Engineer: This nanobody covers a surface of helices and adjoining loops on a DUF1488 domain-containing protein.

The target sequence: MEALDFEPRVLANRRGVAFALAHANSTVQCVITLTTLQTHFWLDPQASDTQVLKTFRDGYGRIRAIAERKMLAHPAAKLELTPDDFARP

The starting nanobody: EVQLVESGGGLVQPGGSLTLSCAASGFTISGYLMAWYRQAPGKKRELVAGINTLGFTKYMDSVKGRFTISRDNAKNSVYLQMNSLRAEDTAVYYCAAISLNRYGPSSYADYWGQGTLVTVSS

This is the structural model for those sequences.
Amino acid sequence: MEALDFEPRVLANRRGVAFALAHANSTVQCVITLTTLQTHFWLDPQASDTQVLKTFRDGYGRIRAIAERKMLAHPAAKLELTPDDFARP
Amino acid sequence: EVQLVESGGGLVQPGGSLTLSCAASGFTISGYLMAWYRQAPGKKRELVAGINTLGFTKYMDSVKGRFTISRDNAKNSVYLQMNSLRAEDTAVYYCAAISLNRYGPSSYADYWGQGTLVTVSS
Repeated sequence: MEALDFEPRVLANRRGVAFALAHANSTVQCVITLTTLQTHFWLDPQASDTQVLKTFRDGYGRIRAIAERKMLAHPAAKLELTPDDFARP
Repeated sequence: EVQLVESGGGLVQPGGSLTLSCAASGFTISGYLMAWYRQAPGKKRELVAGINTLGFTKYMDSVKGRFTISRDNAKNSVYLQMNSLRAEDTAVYYCAAISLNRYGPSSYADYWGQGTLVTVSS
């Protein structure tokens, strides 16, 4: 199990939350879109940056699991998480 | 053992009101998305109202303005105030808890209550 201490931040344009995923000897730069947090974590569209980050941190386990799955399927140095990544069949 | 126990269902006339309660045990709701779903006979289970850990709410269109979801983390409970009830609100109502740390939001919750029947009839 990896213990991660990353400083997530809301992007200046509020497109999403930037965070980093450490895996083995690599770091993947990740963004989860604000629309994803609204759709799947029920974030209010008018939420403050502090509320956005709290929602991200509360959901980090699920966000990380999805990010790791997407990275394994489509290895890249950068990764964007969108609502479709959290959808179920 | 994890349990969600609904109460407050019953028979009510159109235009009436009911308050549903959901008491959780075996886990702390503070870390969960909490929701009420309903299922009428022969129909798919549908999300009625949801409330996230910050207290933000969402509602299906047909209940907006009539139903209010709330949570009381100190009492480990979730509520659904239902006003101006209509015949089409007749269903079994289920309390659900959706973990923020597990794969995939969907109509599948991590924990479900047993359901409480609401019948809106003359």

Analyst: Each structure and effect here is computed, not measured, and rests on how a model rates the predicted interface. Numbering is sequential along each chain, with no antibody scheme. All three binding loops (CDRs) meet target Trp42, and CDR3 also reaches along the target helix bearing Asp58, Arg62 and Arg69. The baseline is always the best design so far.

Engineer: True or false: relative to the start, Gly50→Tyr with Asn52→Tyr would favor binding.

Analyst: False; the pair is predicted to disfavor it. In CDR2, Gly50 grazes target Trp42, while Asn52 rests against that residue and hydrogen-bonds to the target backbone at Phe41 and Trp42. The variant cannot be placed reliably, so crowding by two large rings is only an inference.

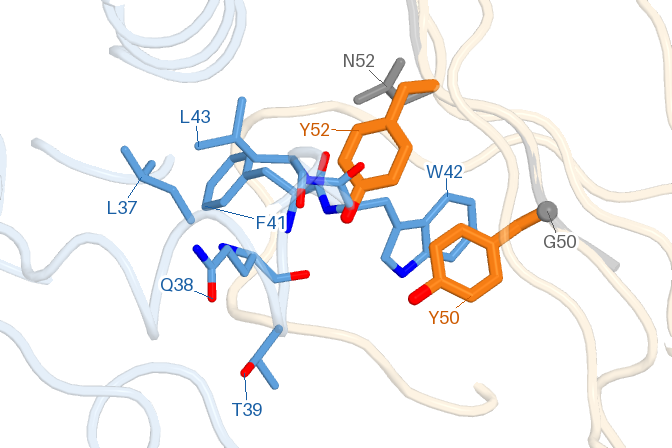
Gly50→Tyr and Asn52→Tyr overlaid on the earlier pose near target Phe41 and Trp42, with old side chains gray, new ones orange and target residues blue. Here and below, any dashes link polar atoms that lie close in one sampled model; the description keeps to bonds found in a majority of the models.

Engineer: After Gly50→Val and Ser99→Glu, how well does the nanobody bind?

Analyst: Less well than before, the model predicts, and its position is uncertain. Valine adds a branched side chain beside target Trp42. Glutamate in CDR3 might suit target Arg62, which Ser99 brushes, but the pair shows no net benefit.

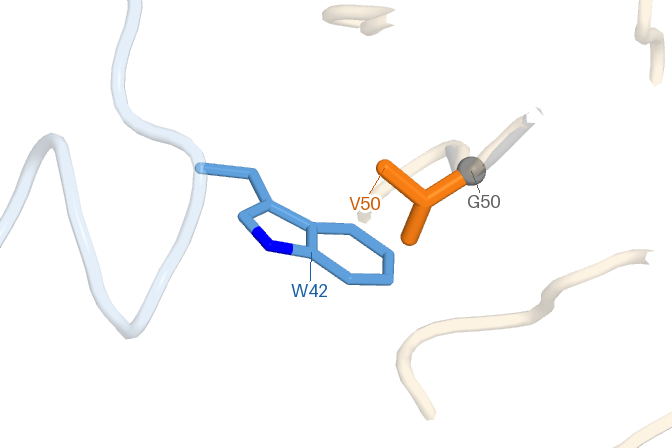
Gly50→Val overlaid on the earlier pose, beside target Trp42.

Engineer: Does Ser99→Glu with Leu100→Lys strengthen the hold on the target?

Analyst: No, predicted binding gets weaker, with no dependable pose. CDR3's Leu100 lies against target Phe41 and Asp58 and shares a backbone hydrogen bond with target Arg62. Lysine may bring charge where nonpolar packing is preferred, though either replacement could be responsible.

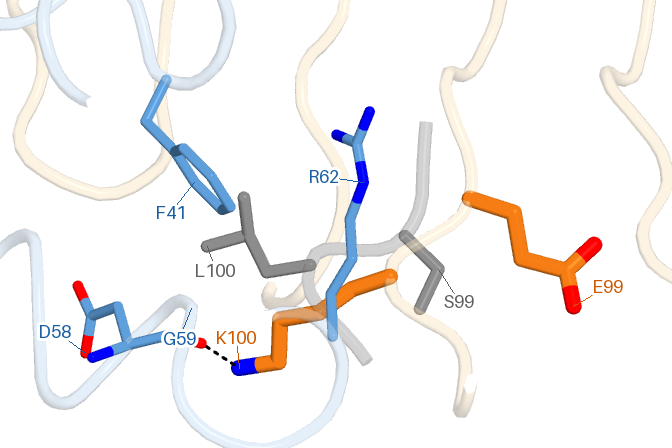
Ser99→Glu and Leu100→Lys with target Phe41, Asp58 and Arg62.

Engineer: Does the variant with Lys58→Val and Leu100→Lys show enhanced affinity over the baseline?

Analyst: No, computed affinity is diminished. CDR2's Lys58 leans on target Trp42, which a short valine may not reach. The new contacts are unresolved, but another loss involving lysine at binder position 100 casts suspicion on it.

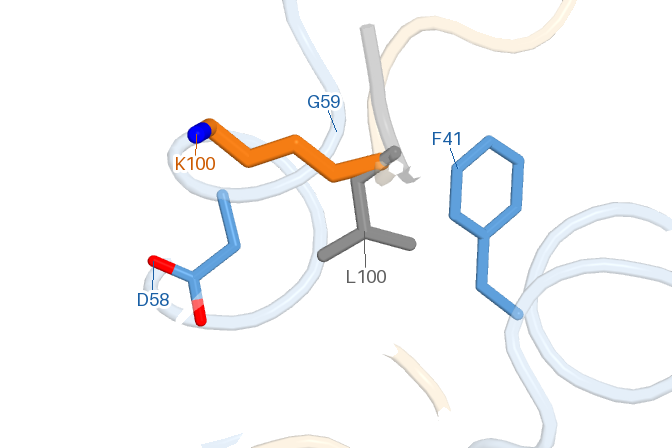
Leu100→Lys overlaid on the earlier pose, near target Phe41, Asp58 and Gly59.

Engineer: Does Ala35→Met with Asn52→Tyr raise, lower or preserve binding?

Analyst: It lowers predicted binding, so the start remains the baseline. CDR1's Ala35 and CDR2's Asn52 both contact target Trp42. Larger residues could crowd it, and tyrosine lacks the amide that bonds to the target backbone, but no trustworthy pose confirms this.

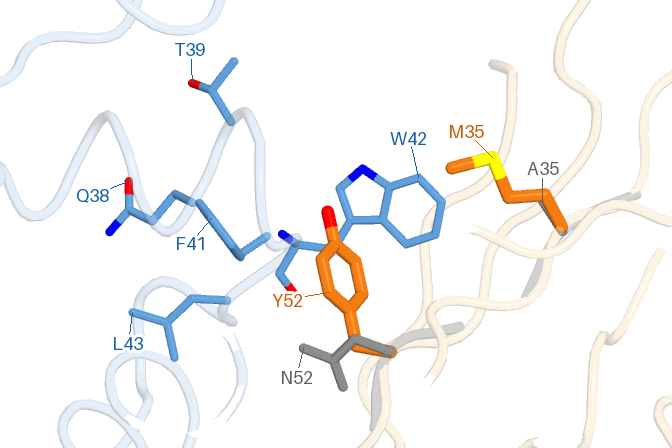
Ala35→Met and Asn52→Tyr overlaid on the earlier pose, near target Phe41 and Trp42.

Engineer: Would Phe56→Asn with Lys58→Met count as affinity-maturing?

Analyst: Yes, it matures predicted affinity and becomes the baseline. CDR2's Phe56 lies across target Leu43, Asp44, Ala47 and Gln51; asparagine keeps to Asp44 and adds a hydrogen bond to its backbone. Methionine retains the contact with target Trp42 without lysine's charge, and binder Leu100 gains contact with target Gly59. Neither replacement can be credited alone.

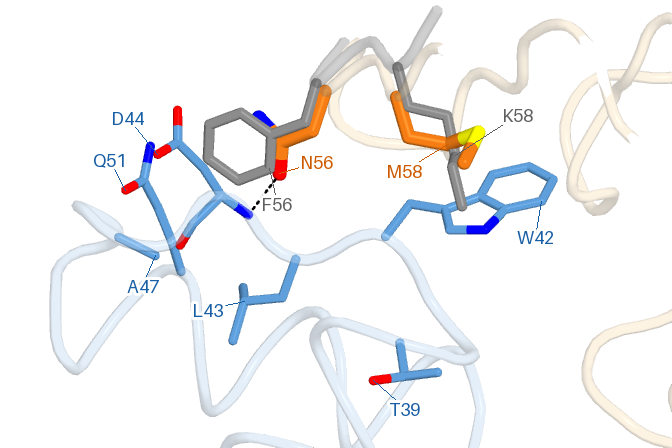
Phe56→Asn and Lys58→Met with target Trp42, Leu43, Asp44 and Gln51.

Engineer: True or false: Leu54→Asp with Gly55→Asp would favor binding over that baseline.

Analyst: True in the model, and both CDR2 replacements carry forward. Binder Leu54 touches target Gln51 and Lys54, whereas aspartate forms a salt bridge with that lysine. This may outweigh the nearby negative charge of target Asp58 and the hydrogen bonds lost from binder Asn56 to target Asp44 and from binder Tyr108 to target Arg88. Binder position 55 makes no lasting contact either way.

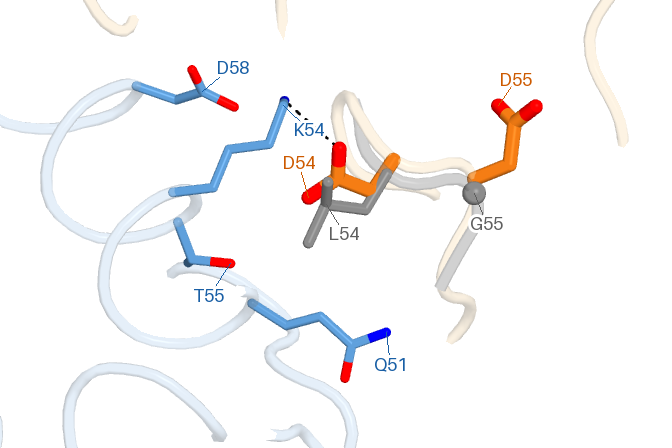
Leu54→Asp and Gly55→Asp with target Gln51, Lys54 and Asp58.

Engineer: After Arg102→Tyr and Tyr108→Asp, how well does it bind?

Analyst: About as well as before, by prediction, so the baseline stays. In CDR3, Asp108 gains a salt bridge to target Arg88, and Tyr103 gains contact with target Ala65. Binder Tyr102 only skims target Arg62, as the arginine does, along with Ala65. A new salt bridge need not improve a design.

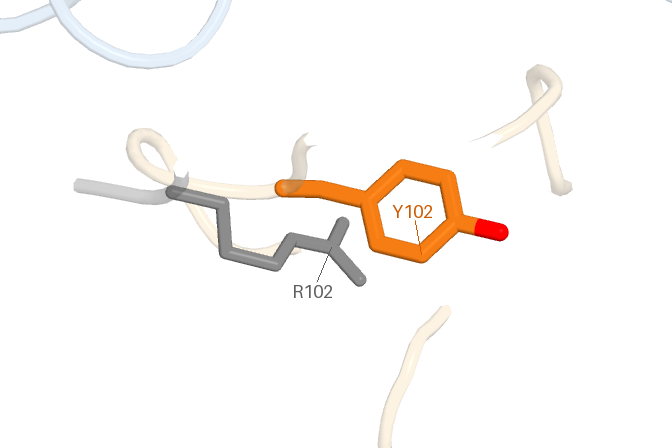
Arg102→Tyr, with no target residue close enough to draw.

Engineer: Does Ala35→Pro with Ile51→Thr strengthen the hold?

Analyst: No, modelled binding gets far weaker. Proline meets target Trp42 more fully than alanine now does, and CDR2 position 51 stays marginal to it, so the contacts don't explain the loss. Proline's constrained backbone or the more polar threonine might disturb the nanobody's fold.

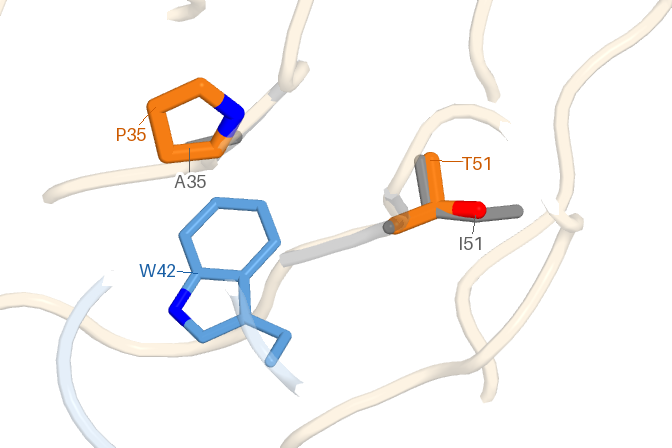
Ala35→Pro and Ile51→Thr beside target Trp42.

Engineer: Does the variant with Asp54→Met and Tyr108→Asp show enhanced affinity?

Analyst: No, expected affinity is diminished. Methionine touches target Gln51 and Lys54 but gives up the salt bridge, while binder Asp108 again pairs with target Arg88. Since Asp108 also appears in a neutral variant, losing binder Asp54 is the likelier cause.

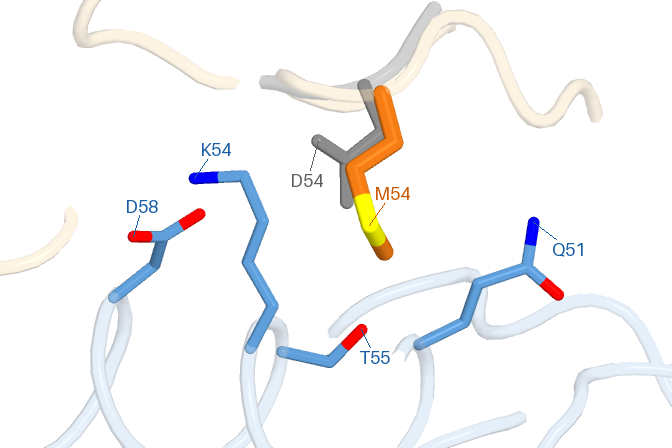
Asp54→Met with target Gln51, Lys54 and Asp58.

Engineer: Does Gly50→Arg with Ser99→Tyr raise, lower or preserve binding?

Analyst: It lowers predicted binding sharply, leaving no reliable placement. Two small residues, beside target Trp42 and Arg62 respectively, become bulky ones, and there may be too little room for them.

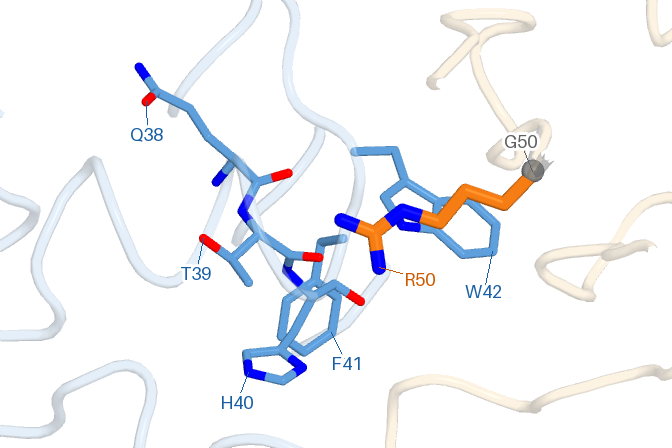
Gly50→Arg overlaid on the earlier pose, near target Gln38 through Trp42.

Engineer: Would Gly50→Asn with Gly104→Asp be affinity-maturing?

Analyst: No, it severely erodes computed affinity, and the pose is unresolved. CDR3's Gly104 has no stable target contact, though replacing it could alter the loop. Tyrosine, valine, arginine and asparagine at binder position 50 all accompany losses, suggesting that target Trp42 needs the space glycine leaves.

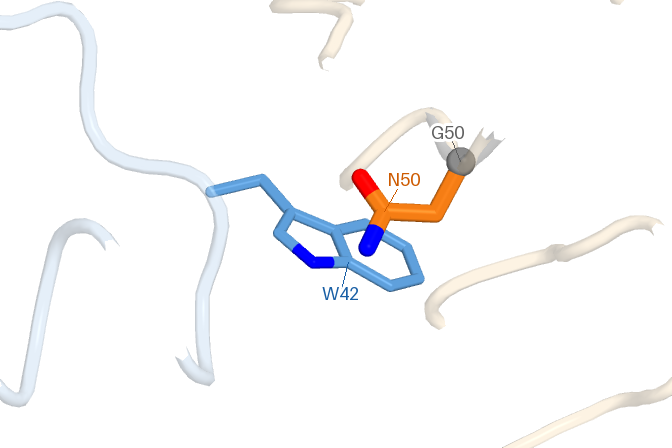
Gly50→Asn overlaid on the earlier pose, beside target Trp42.

Engineer: True or false: Asn101→Arg with Gly104→Ser would favor binding.

Analyst: True, by a large predicted margin, and this becomes the baseline. Neither old residue holds the target consistently; Arg101 only brushes target Gly61 and Arg62, and Ser104 makes no lasting contact. Elsewhere, binder Tyr103 gains packing against target Arg62 and Phe86, and framework Leu47 against target Pro89. The pair may act indirectly, by reshaping CDR3.

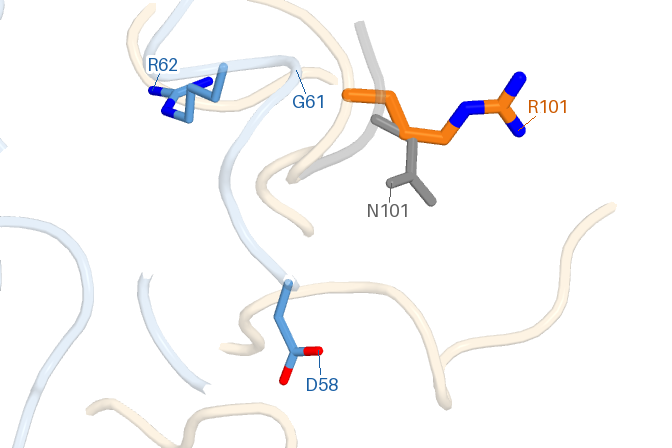
Asn101→Arg with target Asp58, Gly61 and Arg62.

Engineer: After Leu100→Ile and Tyr103→Phe, how well does it bind?

Analyst: Far less well, the model predicts. Isoleucine keeps most of leucine's contacts but loses target Gly59. Phenylalanine, lacking the hydroxyl, loses the hydrogen bond to the backbone of target Ala87 and trades target Arg62 and Phe86 for Arg69. Framework Tyr37 and Leu47 leave target Pro89, and binder Thr53 loses its bond to target Asp58. Even conservative replacements seem able to shift the wider interface.

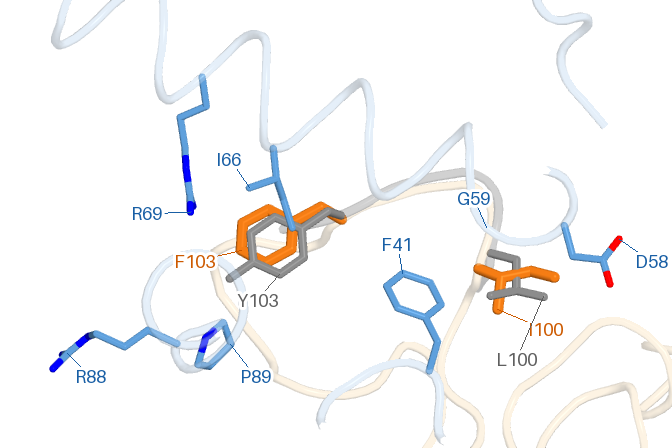
Leu100→Ile and Tyr103→Phe with target Phe41, Gly59, Ile66, Arg69 and Pro89.

Engineer: Does Leu100→Thr with Arg101→Asn strengthen the hold?

Analyst: No, predicted binding gets much weaker. Threonine hydrogen-bonds to the backbone of target Asp58 but gives up leucine's packing against target Phe41, Asp58 and Gly59. The framework again leaves target Pro89, and binder Ser99 loses its backbone bond to target Arg62. Binder position 101 keeps its faint contacts, yet undoing part of the earlier favorable pair may also cost something.

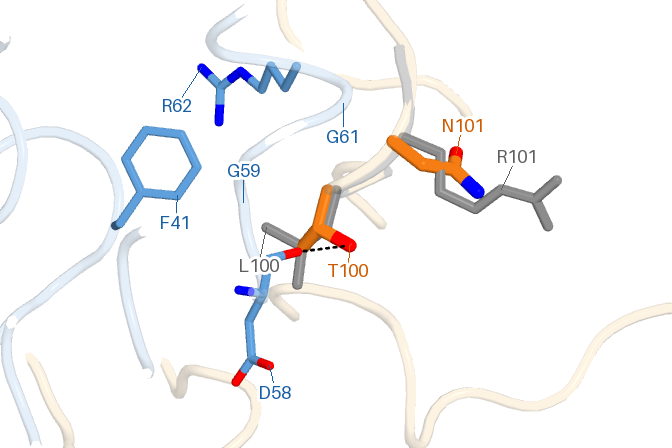
Leu100→Thr and Arg101→Asn with target Phe41, Asp58, Gly61 and Arg62.

Engineer: Does the variant with Asp54→Tyr and Leu100→Pro show enhanced affinity?

Analyst: No, modelled affinity is greatly diminished. Tyrosine lies along target Gln51, Lys54 and Thr55, hydrogen-bonding to the last, but forfeits the salt bridge. Proline keeps the backbone bond to target Arg62 without leucine's packing, suggesting that bond alone is insufficient. New contacts with target Phe41 and Trp42 appear, while the framework's hold on target Pro89 and binder Ser99's bond disappear.

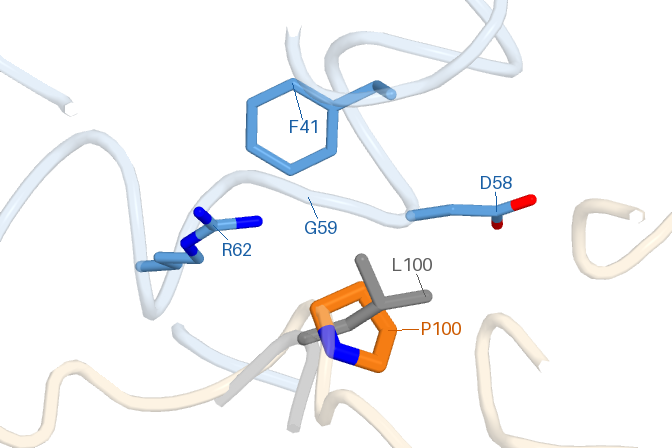
Leu100→Pro with target Phe41, Asp58, Gly59 and Arg62.

Engineer: Which design is best overall?

Analyst: The one carrying Leu54→Asp, Gly55→Asp, Phe56→Asn, Lys58→Met, Asn101→Arg and Gly104→Ser. It is predicted to bind far better than the start, with a confidently modelled interface.

Its sequence: EVQLVESGGGLVQPGGSLTLSCAASGFTISGYLMAWYRQAPGKKRELVAGINTDDNTMYMDSVKGRFTISRDNAKNSVYLQMNSLRAEDTAVYYCAAISLRRYSPSSYADYWGQGTLVTVSS

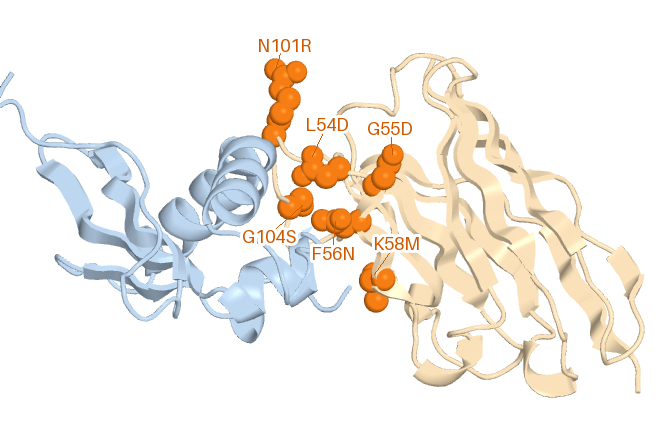
The whole final complex, target pale blue and binder pale orange, with side chains that differ from the start as orange spheres.

Engineer: What does this target want from a binder?

Analyst: The predictions favor surrounding target Trp42 with the binder's nonpolar Leu33, Met58 and Ile98, with Gly50 leaving room and Asn52 bonding to the target backbone. On the helical surface, they favor an acid at binder position 54 facing target Lys54, binder Thr53 bonding to target Asp58, and binder Leu100 fitted against target Phe41, Asp58 and Gly59.

They also favor a CDR3 carrying Arg101 and Ser104 together, with Tyr103 spanning target Arg62, Ile66 and Phe86 and bonding to the backbone of target Ala87. Binder Tyr37, Leu47 and Tyr108 cover target Pro89.

They disfavor side chains at binder position 50, tyrosine at 52, methionine or proline at 35, losing the acid at 54, and every tested substitute for Leu100. Because the replacements all come in pairs, each single-position preference remains an inference.